# Substitutions in a minibinder against a YbaK domain protein

The target was a YbaK/aminoacyl-tRNA synthetase-associated domain-containing protein from *Streptomyces*.

Target sequence: MRPCATVSGEGMNNSTYRRLMQVLVDSSVDYRVIHHRAEGRTERASVLRGHPLASAAKCMVVHVRHERENRHVVAVLPGDRRVDYRKLRREFGAVDVRMADRSVAEELTGCQSGCIIPFSFADELSVVFDPSLLLPREVYFNAARLDRSIGLRPDDLVSLVRPRIADISKAEK

Starting minibinder sequence: MDPELERLIKLFTPVQQKIIQAVFILLKQGGITDEAFRKVIAELRKNSGDKIADFYYKNRDLIMKVLRAEQ

This is the structural model for those sequences.
């Protein structure tokens, strides 16, 4: 039997990017696809995309530890804020909350660091949004690729993701 | 949660209820003032549409009372 034809040398192997794009297409929400050079840092990507840092959706995976169980959560907050681990512990009733190890985060999300998306396609990975994500007209994030970004209305993002919404951030000093 | 406010919120879709929830959190963080309400209502009307903005506009006094009691 002949092997499947495989197209090499392109970003065609990024299944998380393809799943994200399928969700956006199927939803019929208005969104922008932005092509740029590879960039994983939120501040630098915001410059490339041409918007304020407050309009960036910064995504990070946190490990939430309870007495008898653990879980992972994508915490999503504006790019000009920092995650507040005390607020996360309170929100989840957790013993401890820490940033997930990079390899665990990448495995759970199917994304490299710097392009984690504000979605989850894994049952064991939930999503929490900081409410300040609703303030900008549009929000932007690297779309599971360091060289691709999505911009869309925060209300549409909430409708697609249906996240937990909780006070999880604090101001940058 | 105040029973009258809860009844009004339940008239919205589950997604819209999440947006309403987010704005309550923002108001508690930013101070429960007339200026904060004006800013939030303006942002909602621009970004989320008139229905949610009108909820905050029409129920401002009740919402302020409830949120201040939670402080």
């Amino acid at each position: 039997m002949r092997p499947c034809a495989t197209v090499s040398g392109e970003g065609m192997n990024n299944s998380t990017y393809r799943r994200l794009m399928q969700v956006l297409v199927d939803s019929s929400v208005d969104y922008r696809v932005i092509h740029h050079r590879a960039e994983g840092r939120t501040e630098r990507a915001s410059v490339l995309r041409g918007h304020p840092l407050a309009s960036a959706a910064k995504c990070m995976v946190v490990h939430v530890r309870h007495e008898r169980e653990n879980r992972h959560v994508v915490a999503v907050l504006p790019g000009d804020r920092r995650v507040d681990y005390r607020k996360l512990r309170r929100e989840f009733g957790a013993v401890d909350v820490r940033m997930a190890d990079r390899s665990v985060a990448e495995e759970l999300t199917g994304c490299q660091s710097g392009c984690i998306i504000p979605f989850s396609f894994a049952d064991e990975l939930s999503v929490v949004f900081d409410p300040s994500l609703l303030l900008p007209r549009e929000v932007y994030f690297n779309a599971a690729r360091l060289d691709r970004s999505i911009g869309l209305r925060p209300d549409d993002l909430v409708s697609l993701v249906r996240p937990r919404i909780a006070d999880i951030s604090k101001a940058e000093k | 949660m105040d029973p009258e406010l809860e009844r009004l919120i339940k008239l919205f879709t589950p997604v819209q209820q999440k947006i309403i929830q987010a704005v309550f959190i923002l108001l508690k963080q930013g101070g429960i003032t007339d200026e904060a309400f004006r800013k939030v209502i303006a942002e909602l009307r621009k970004n989320s549409g008139d229905k949610i903005a009108d909820f905050y506009y029409k129920n401002r006094d009740l919402i302020m009372k409830v949120l201040r009691a939670e402080q």

All structures and binding effects described here came from computation, not from experiment.

## L26F/K46G

The first mutant, L26F/K46G, was expected to be a much weaker binder than the starting design. In binder helix 2, L26 had rested against target P131, S132 and L135, whereas K46 in helix 3 only grazed target R137. The mutant could not be placed reliably on the target. Phenylalanine may have crowded the interface, or glycine may have destabilized helix 3, but the two effects were not separated. The starting design remained the incumbent, the best design so far.

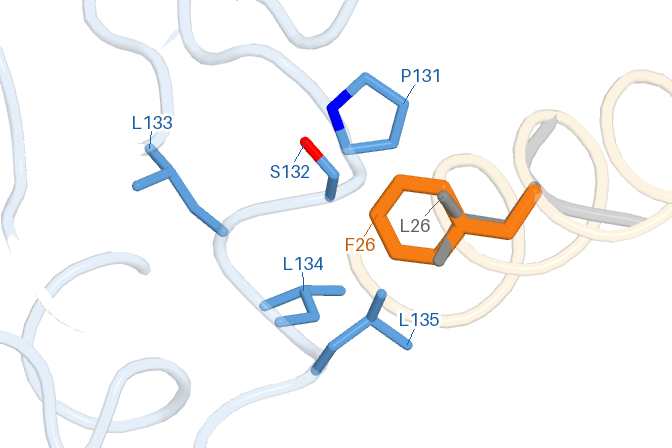
L26F overlaid on the earlier pose near target P131, S132 and L135, with the old side chain gray, the new one orange and target residues blue. Dashes in these pictures mark polar contacts in a single prediction; the text goes by what most predictions agree on, which may be fewer bonds.

## Q29R

Q29R greatly improved predicted binding. Glutamine at this helix 2 position had hydrogen-bonded to target D167. Arginine formed salt bridges with target D130 and D167 and hydrogen bonds with S132 and S169. Its long reach and positively charged tip probably suited this acidic, polar patch well enough to outweigh repulsion from target R81 and K87 nearby. The mutant became the incumbent.

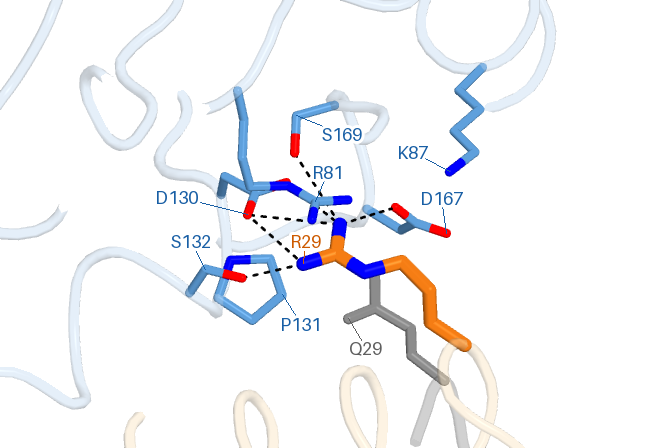
Q29R among target R81, K87, D130, S132, D167 and S169.

## R60F

With R60F, predicted binding was reduced. Neither side chain at this helix 4 position kept contact with the target. Elsewhere, binder K18 traded target I165 for R162 and P163, and binder V15 lost target D155. These scattered shifts did not clearly explain the result, and R60 was retained.

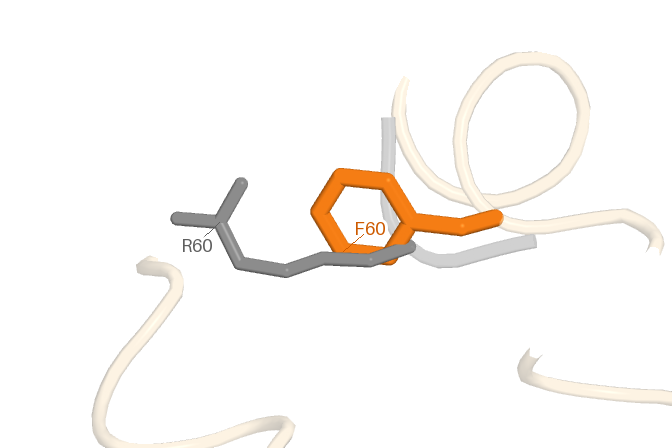
R60F, with no target residue near enough to be drawn.

## R29H

The R29H mutant was expected to be a far weaker binder than the incumbent. Histidine still touched and hydrogen-bonded to target D167, much as glutamine had, but the salt bridges and the bonds to target S132 and S169 disappeared. Shorter and mostly uncharged at neutral pH, it presumably could neither span the patch nor complement its charge. Arginine stayed.

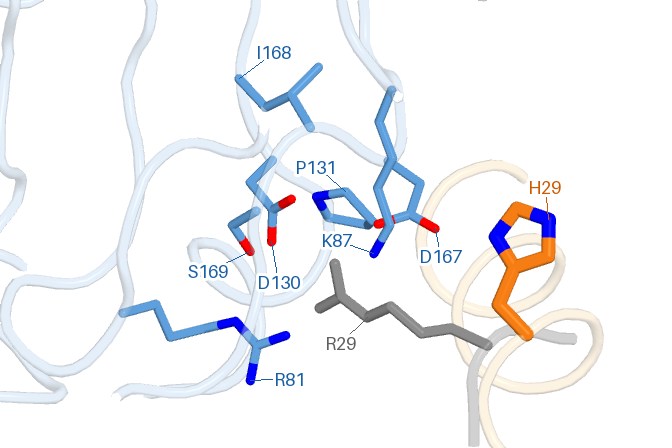
R29H beside target D130, D167 and S169.

## A22T/I25V

A22T/I25V sharply reduced predicted binding and was not carried forward. In binder helix 2, A22 had sat against target P131 and L134, and I25 against P131, I165 and D167. No dependable binding arrangement emerged for the mutant. Threonine may have been too bulky or polar for the alanine site, and valine too short to replace isoleucine, although neither was tested alone.

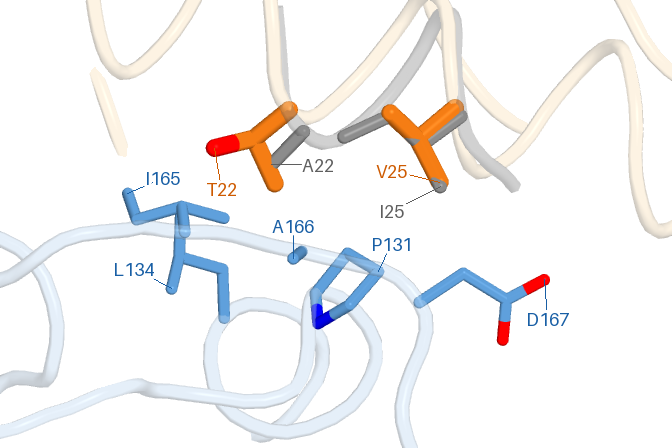
A22T/I25V with target P131, L134, I165 and D167.

## V15F/K18S

Predicted binding was also greatly reduced by V15F/K18S, both in helix 2. Phenylalanine met the same target residues as valine: D155, V158 and S159. Binder K18 had lain along target V158 and I165 and hydrogen-bonded to the P163 backbone, whereas serine scarcely reached I165. Shortening the lysine was a plausible cause, though the larger ring may have contributed. New hydrogen bonds from binder N47 and S48 evidently did not compensate, and the incumbent stood.

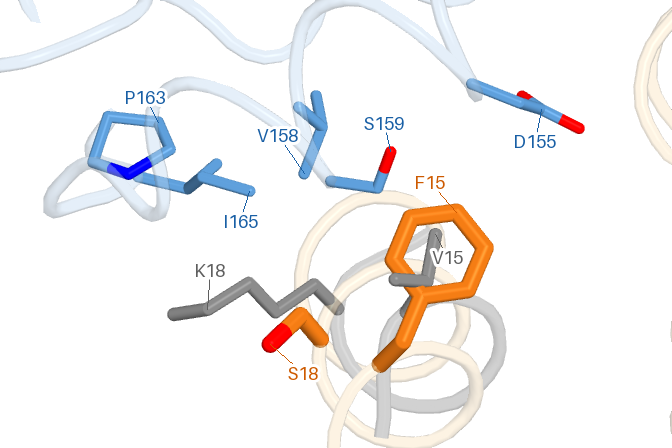
V15F/K18S near target D155, V158, S159, P163 and I165.

## A22M/I25K

A22M/I25K gave a mutant expected to bind much more weakly, and it was set aside. Where binder A22 and I25 had together covered target P131, L134 and I165, the new contacts could not be modelled with confidence. Methionine might have overfilled a tight space, while lysine would have brought a charge to a largely nonpolar surface, despite the proximity of target D167. Either could have been responsible.

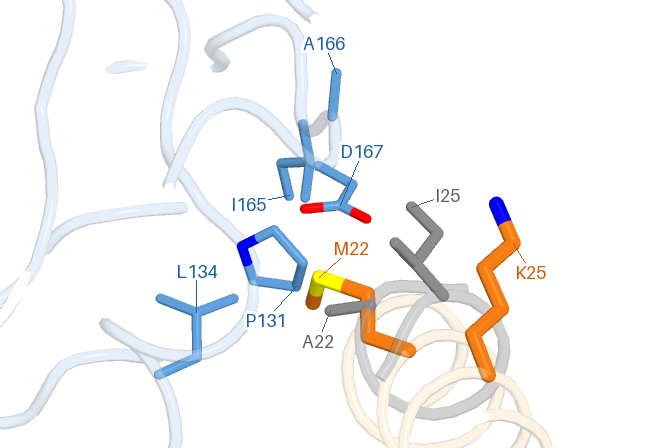
A22M/I25K with target P131, L134, I165 and D167.

## N47W

The helix 3 substitution N47W reduced predicted binding. Asparagine had hydrogen-bonded to the backbone of target L135 and touched P136 and R137. Tryptophan bonded to the backbones of target L134 and L135 and leaned on L134, R137 and D155, while its own backbone bonded to target R153. Binder V15 lost its contact with target D155, but the contacts offered no clear explanation overall. Despite the broader footprint of tryptophan, the incumbent was unchanged.

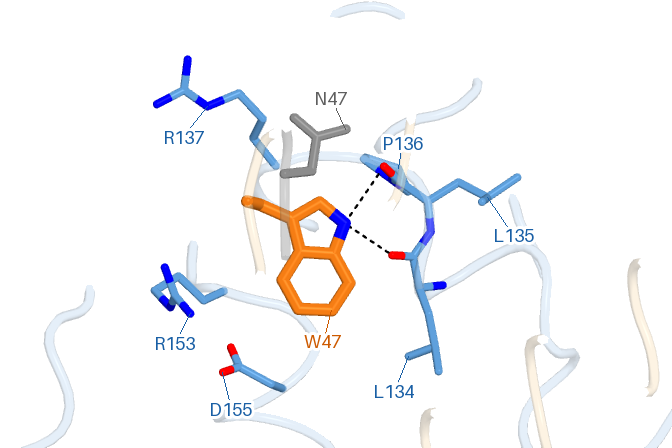
N47W among target L134, L135, P136, R137, R153 and D155.

## K18R/I19V

K18R/I19V left predicted binding essentially unchanged. Arginine reproduced the contacts of lysine with target V158, I165 and the P163 backbone, as might be anticipated for another long, basic residue. Next to it in helix 2, I19 had touched target D155, whereas valine only brushed L134 and D155. This suggested some tolerance at both positions, but the mutant did not displace the incumbent.

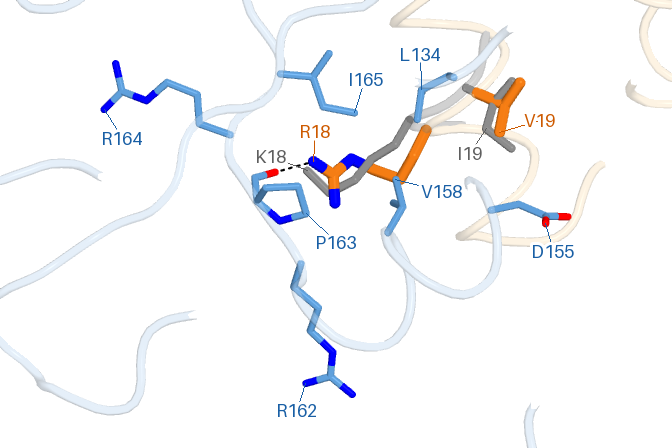
K18R/I19V beside target L134, D155, V158, P163 and I165.

## K18A

The K18A mutant was expected to be a weaker binder. Alanine lost the hydrogen bond to the target P163 backbone and made only glancing contact with target L134, V158 and I165. This single substitution isolated the value of a long side chain at position 18, and supported the inference that serine had contributed to the V15F/K18S result. Lysine was kept.

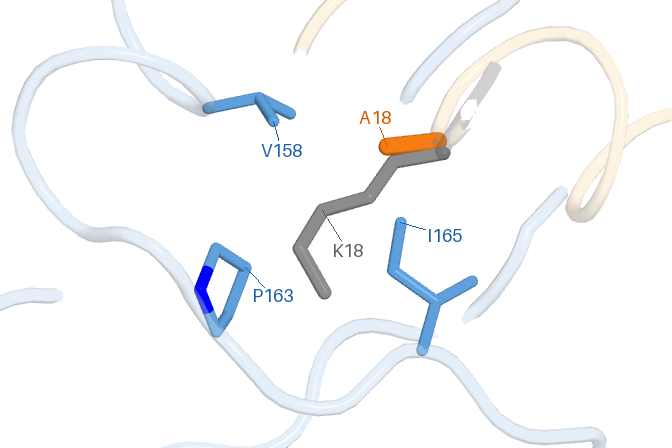
K18A facing target V158, P163 and I165.

## A22R

A22R caused a large reduction in predicted binding and was discarded. The alanine methyl group had fitted against target P131 and L134; with arginine, no trustworthy complex was obtained. The simplest inference was that helix 2 approached the target too closely here to admit a large side chain. That reading also fitted the double mutants containing threonine or methionine at this position.

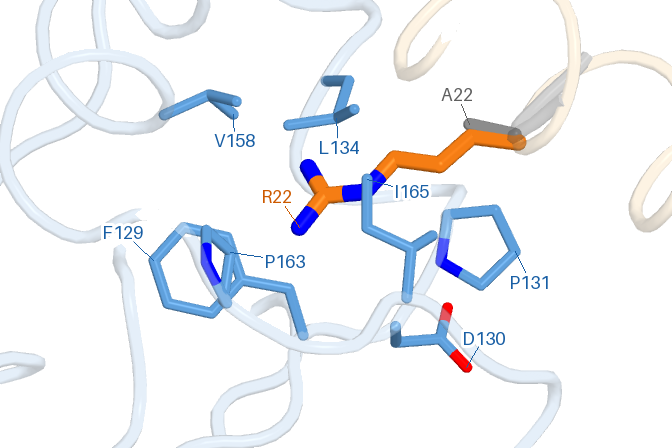
A22R superimposed on the earlier pose, near target F129, P131, L134, V158 and I165.

## G49R

Predicted binding improved with G49R. Glycine, in the binder loop after helix 3, had made no lasting contact with the target. Arginine formed a salt bridge with target D155 and a hydrogen bond to the L134 backbone, probably giving the loop an anchor of its own. Binder E43 also came against target L135, and binder N47 gained a bond to the target R137 backbone. This mutant, carrying Q29R/G49R, became the incumbent.

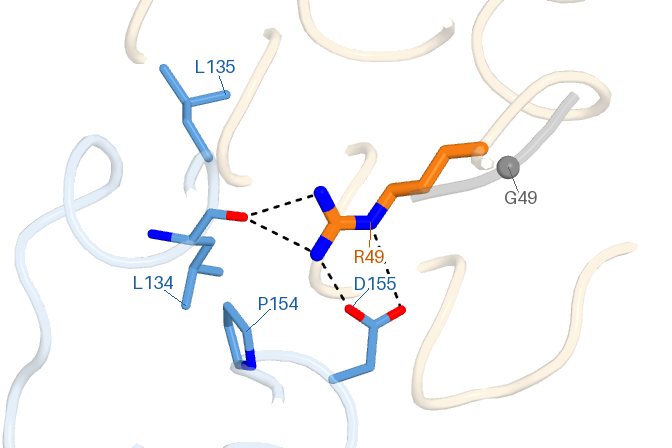
G49R with target L134, L135, P154 and D155.

## I19L

For I19L, predicted binding was about the same as for the incumbent. Both isoleucine and leucine lay against target L134, so this hydrophobic contact appeared insensitive to where the side chain branched. Isoleucine remained in place.

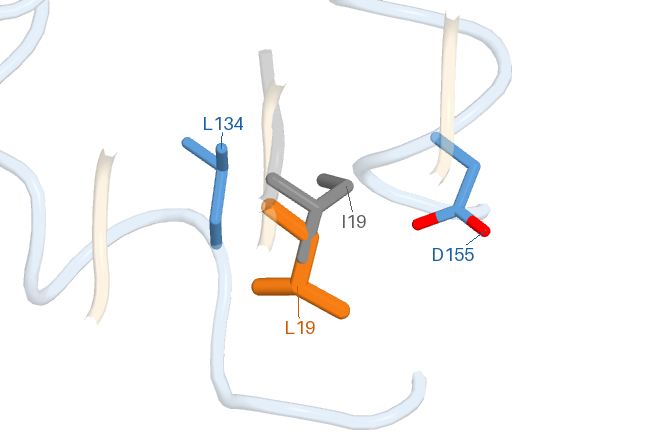
I19L next to target L134 and D155.

## N47W revisited

Introduced into the Q29R/G49R incumbent, N47W left predicted binding roughly unchanged and was not adopted. The asparagine hydrogen bonds to the backbones of target L135 and R137 gave way to tryptophan resting on P136 and R137. Unlike before, the ring did not engage target L134 or D155, now partners of binder R49. That different placement may explain why the same substitution carried a cost in only one background.

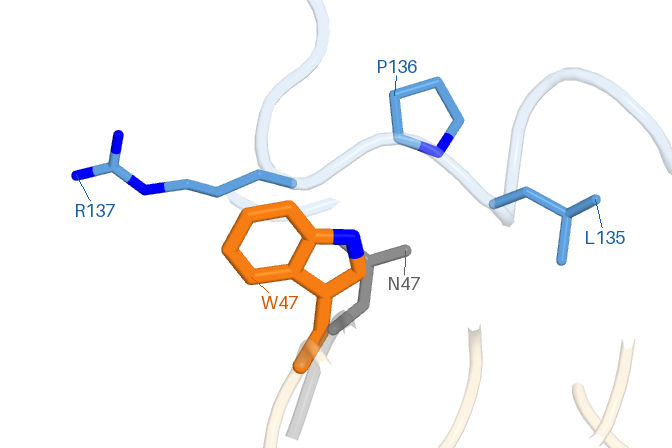
N47W alongside target L135, P136 and R137.

## S48G/Y56V

The S48G/Y56V mutant was expected to be a stronger binder. Loop residue 48 only skimmed target R137 before and after, and residue 56 in helix 4 had no persistent target contact in either form. Binder N47 settled against target L135, while binder K18 lost its bond to target P163 and binder A22 its contact with target L134. These changes did not account for the gain. Glycine may have eased the turn beside binder R49, or valine may have adjusted the helical bundle, but neither could be credited alone. Both passed into the new incumbent.

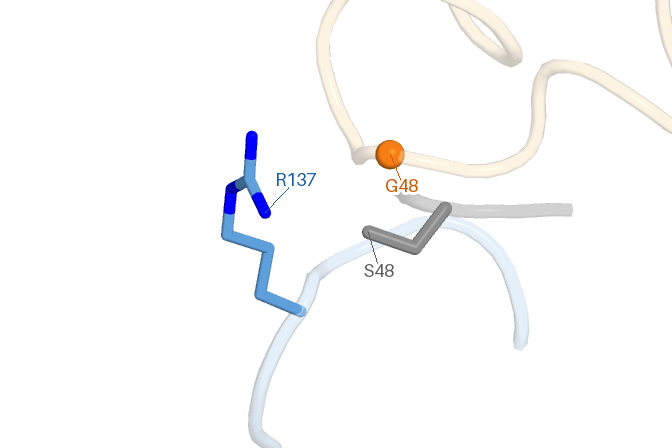
S48G near target R137.

## V15F/K18S revisited

In this background, V15F/K18S reduced predicted binding, though less severely than before. Phenylalanine, like valine, touched target D155. Serine replaced the close fit of lysine against target V158 and I165 with marginal contact. Because the incumbent already lacked the hydrogen bond to target P163, the result was consistent with a role for the hydrocarbon stem of lysine, although a penalty from phenylalanine remained possible. Neither substitution was kept.

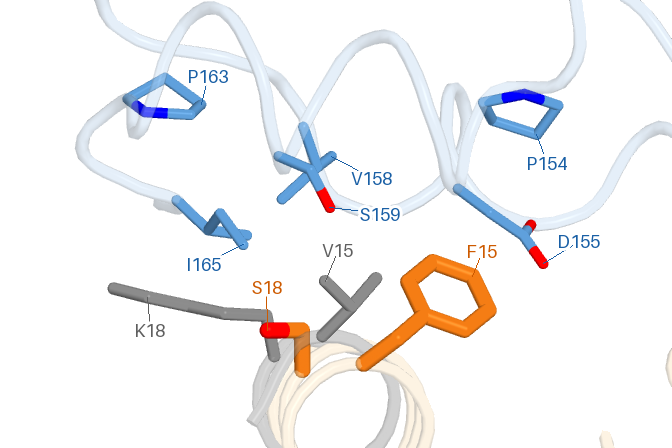
V15F/K18S with target D155, V158, S159, P163 and I165.

## K46W/R49Y

K46W/R49Y was expected to bind more weakly than the incumbent, which was retained. Residue 46 kept its backbone hydrogen bond to target R137, and tryptophan added contact with that residue. Tyrosine at 49 touched and hydrogen-bonded to target D155, but lacked the salt bridge and the bond to the target L134 backbone. Binder R29 also lost its bond to target S169. Removal of the charge pair was a likely cause, though the effect of tryptophan was not isolated.

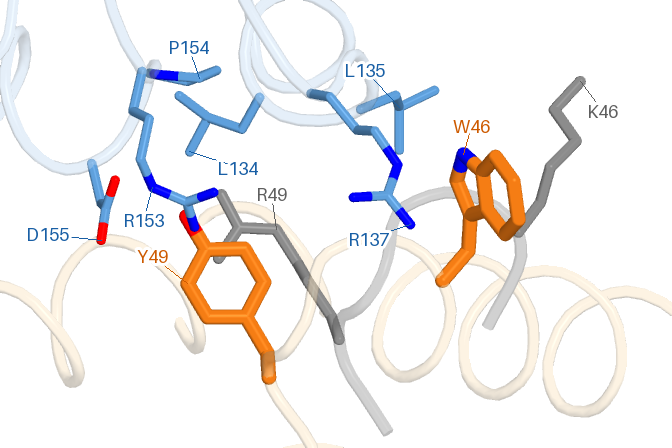
K46W/R49Y among target L134, L135, R137, R153 and D155.

## The resulting design and the preferences of the target

The best design of the series carried Q29R/S48G/G49R/Y56V. It had a confidently modelled interface and was expected to be a much stronger binder than the starting design.

Final sequence: MDPELERLIKLFTPVQQKIIQAVFILLKRGGITDEAFRKVIAELRKNGRDKIADFVYKNRDLIMKVLRAEQ

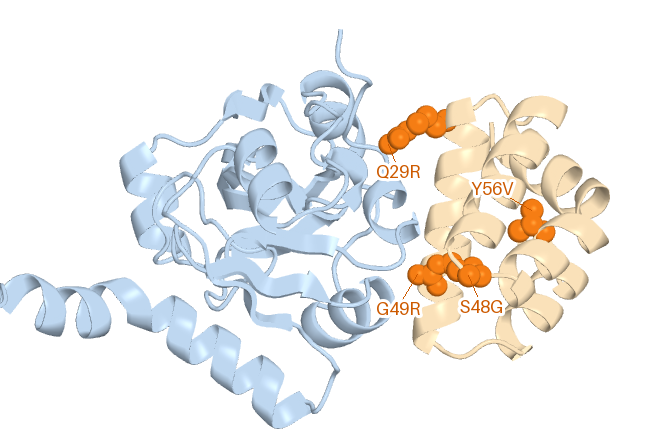
The whole final complex, with the target pale blue, the binder pale orange and side chains that differ from the start as orange spheres.

The predictions favored a binder that offered arginine to two acidic sites: from position 29 to target D130 and D167, and from position 49 to target D155. Glutamine and histidine at 29 could hydrogen-bond, but were expected to bind far less well. Along helix 2, the favored design laid nonpolar A22, I25 and L26 over the target surface around P131, L135 and I165. Position 18 called for a long side chain, lysine or arginine, against target V158 and I165, while position 19 accepted similar aliphatic residues. In helix 3, N47 bonded to the target backbone at L135 and R137, and tryptophan offered no advantage. S48G/Y56V was favored as a pair, for uncertain reasons.

The predictions argued against enlarging binder A22, shortening K18 or replacing either interface arginine, and for caution at I25 and L26, although the evidence at 25, 26 and 49 rested wholly or partly on double mutants. They also disfavored R60F, indicating that distance from the target did not make a binder position free to vary.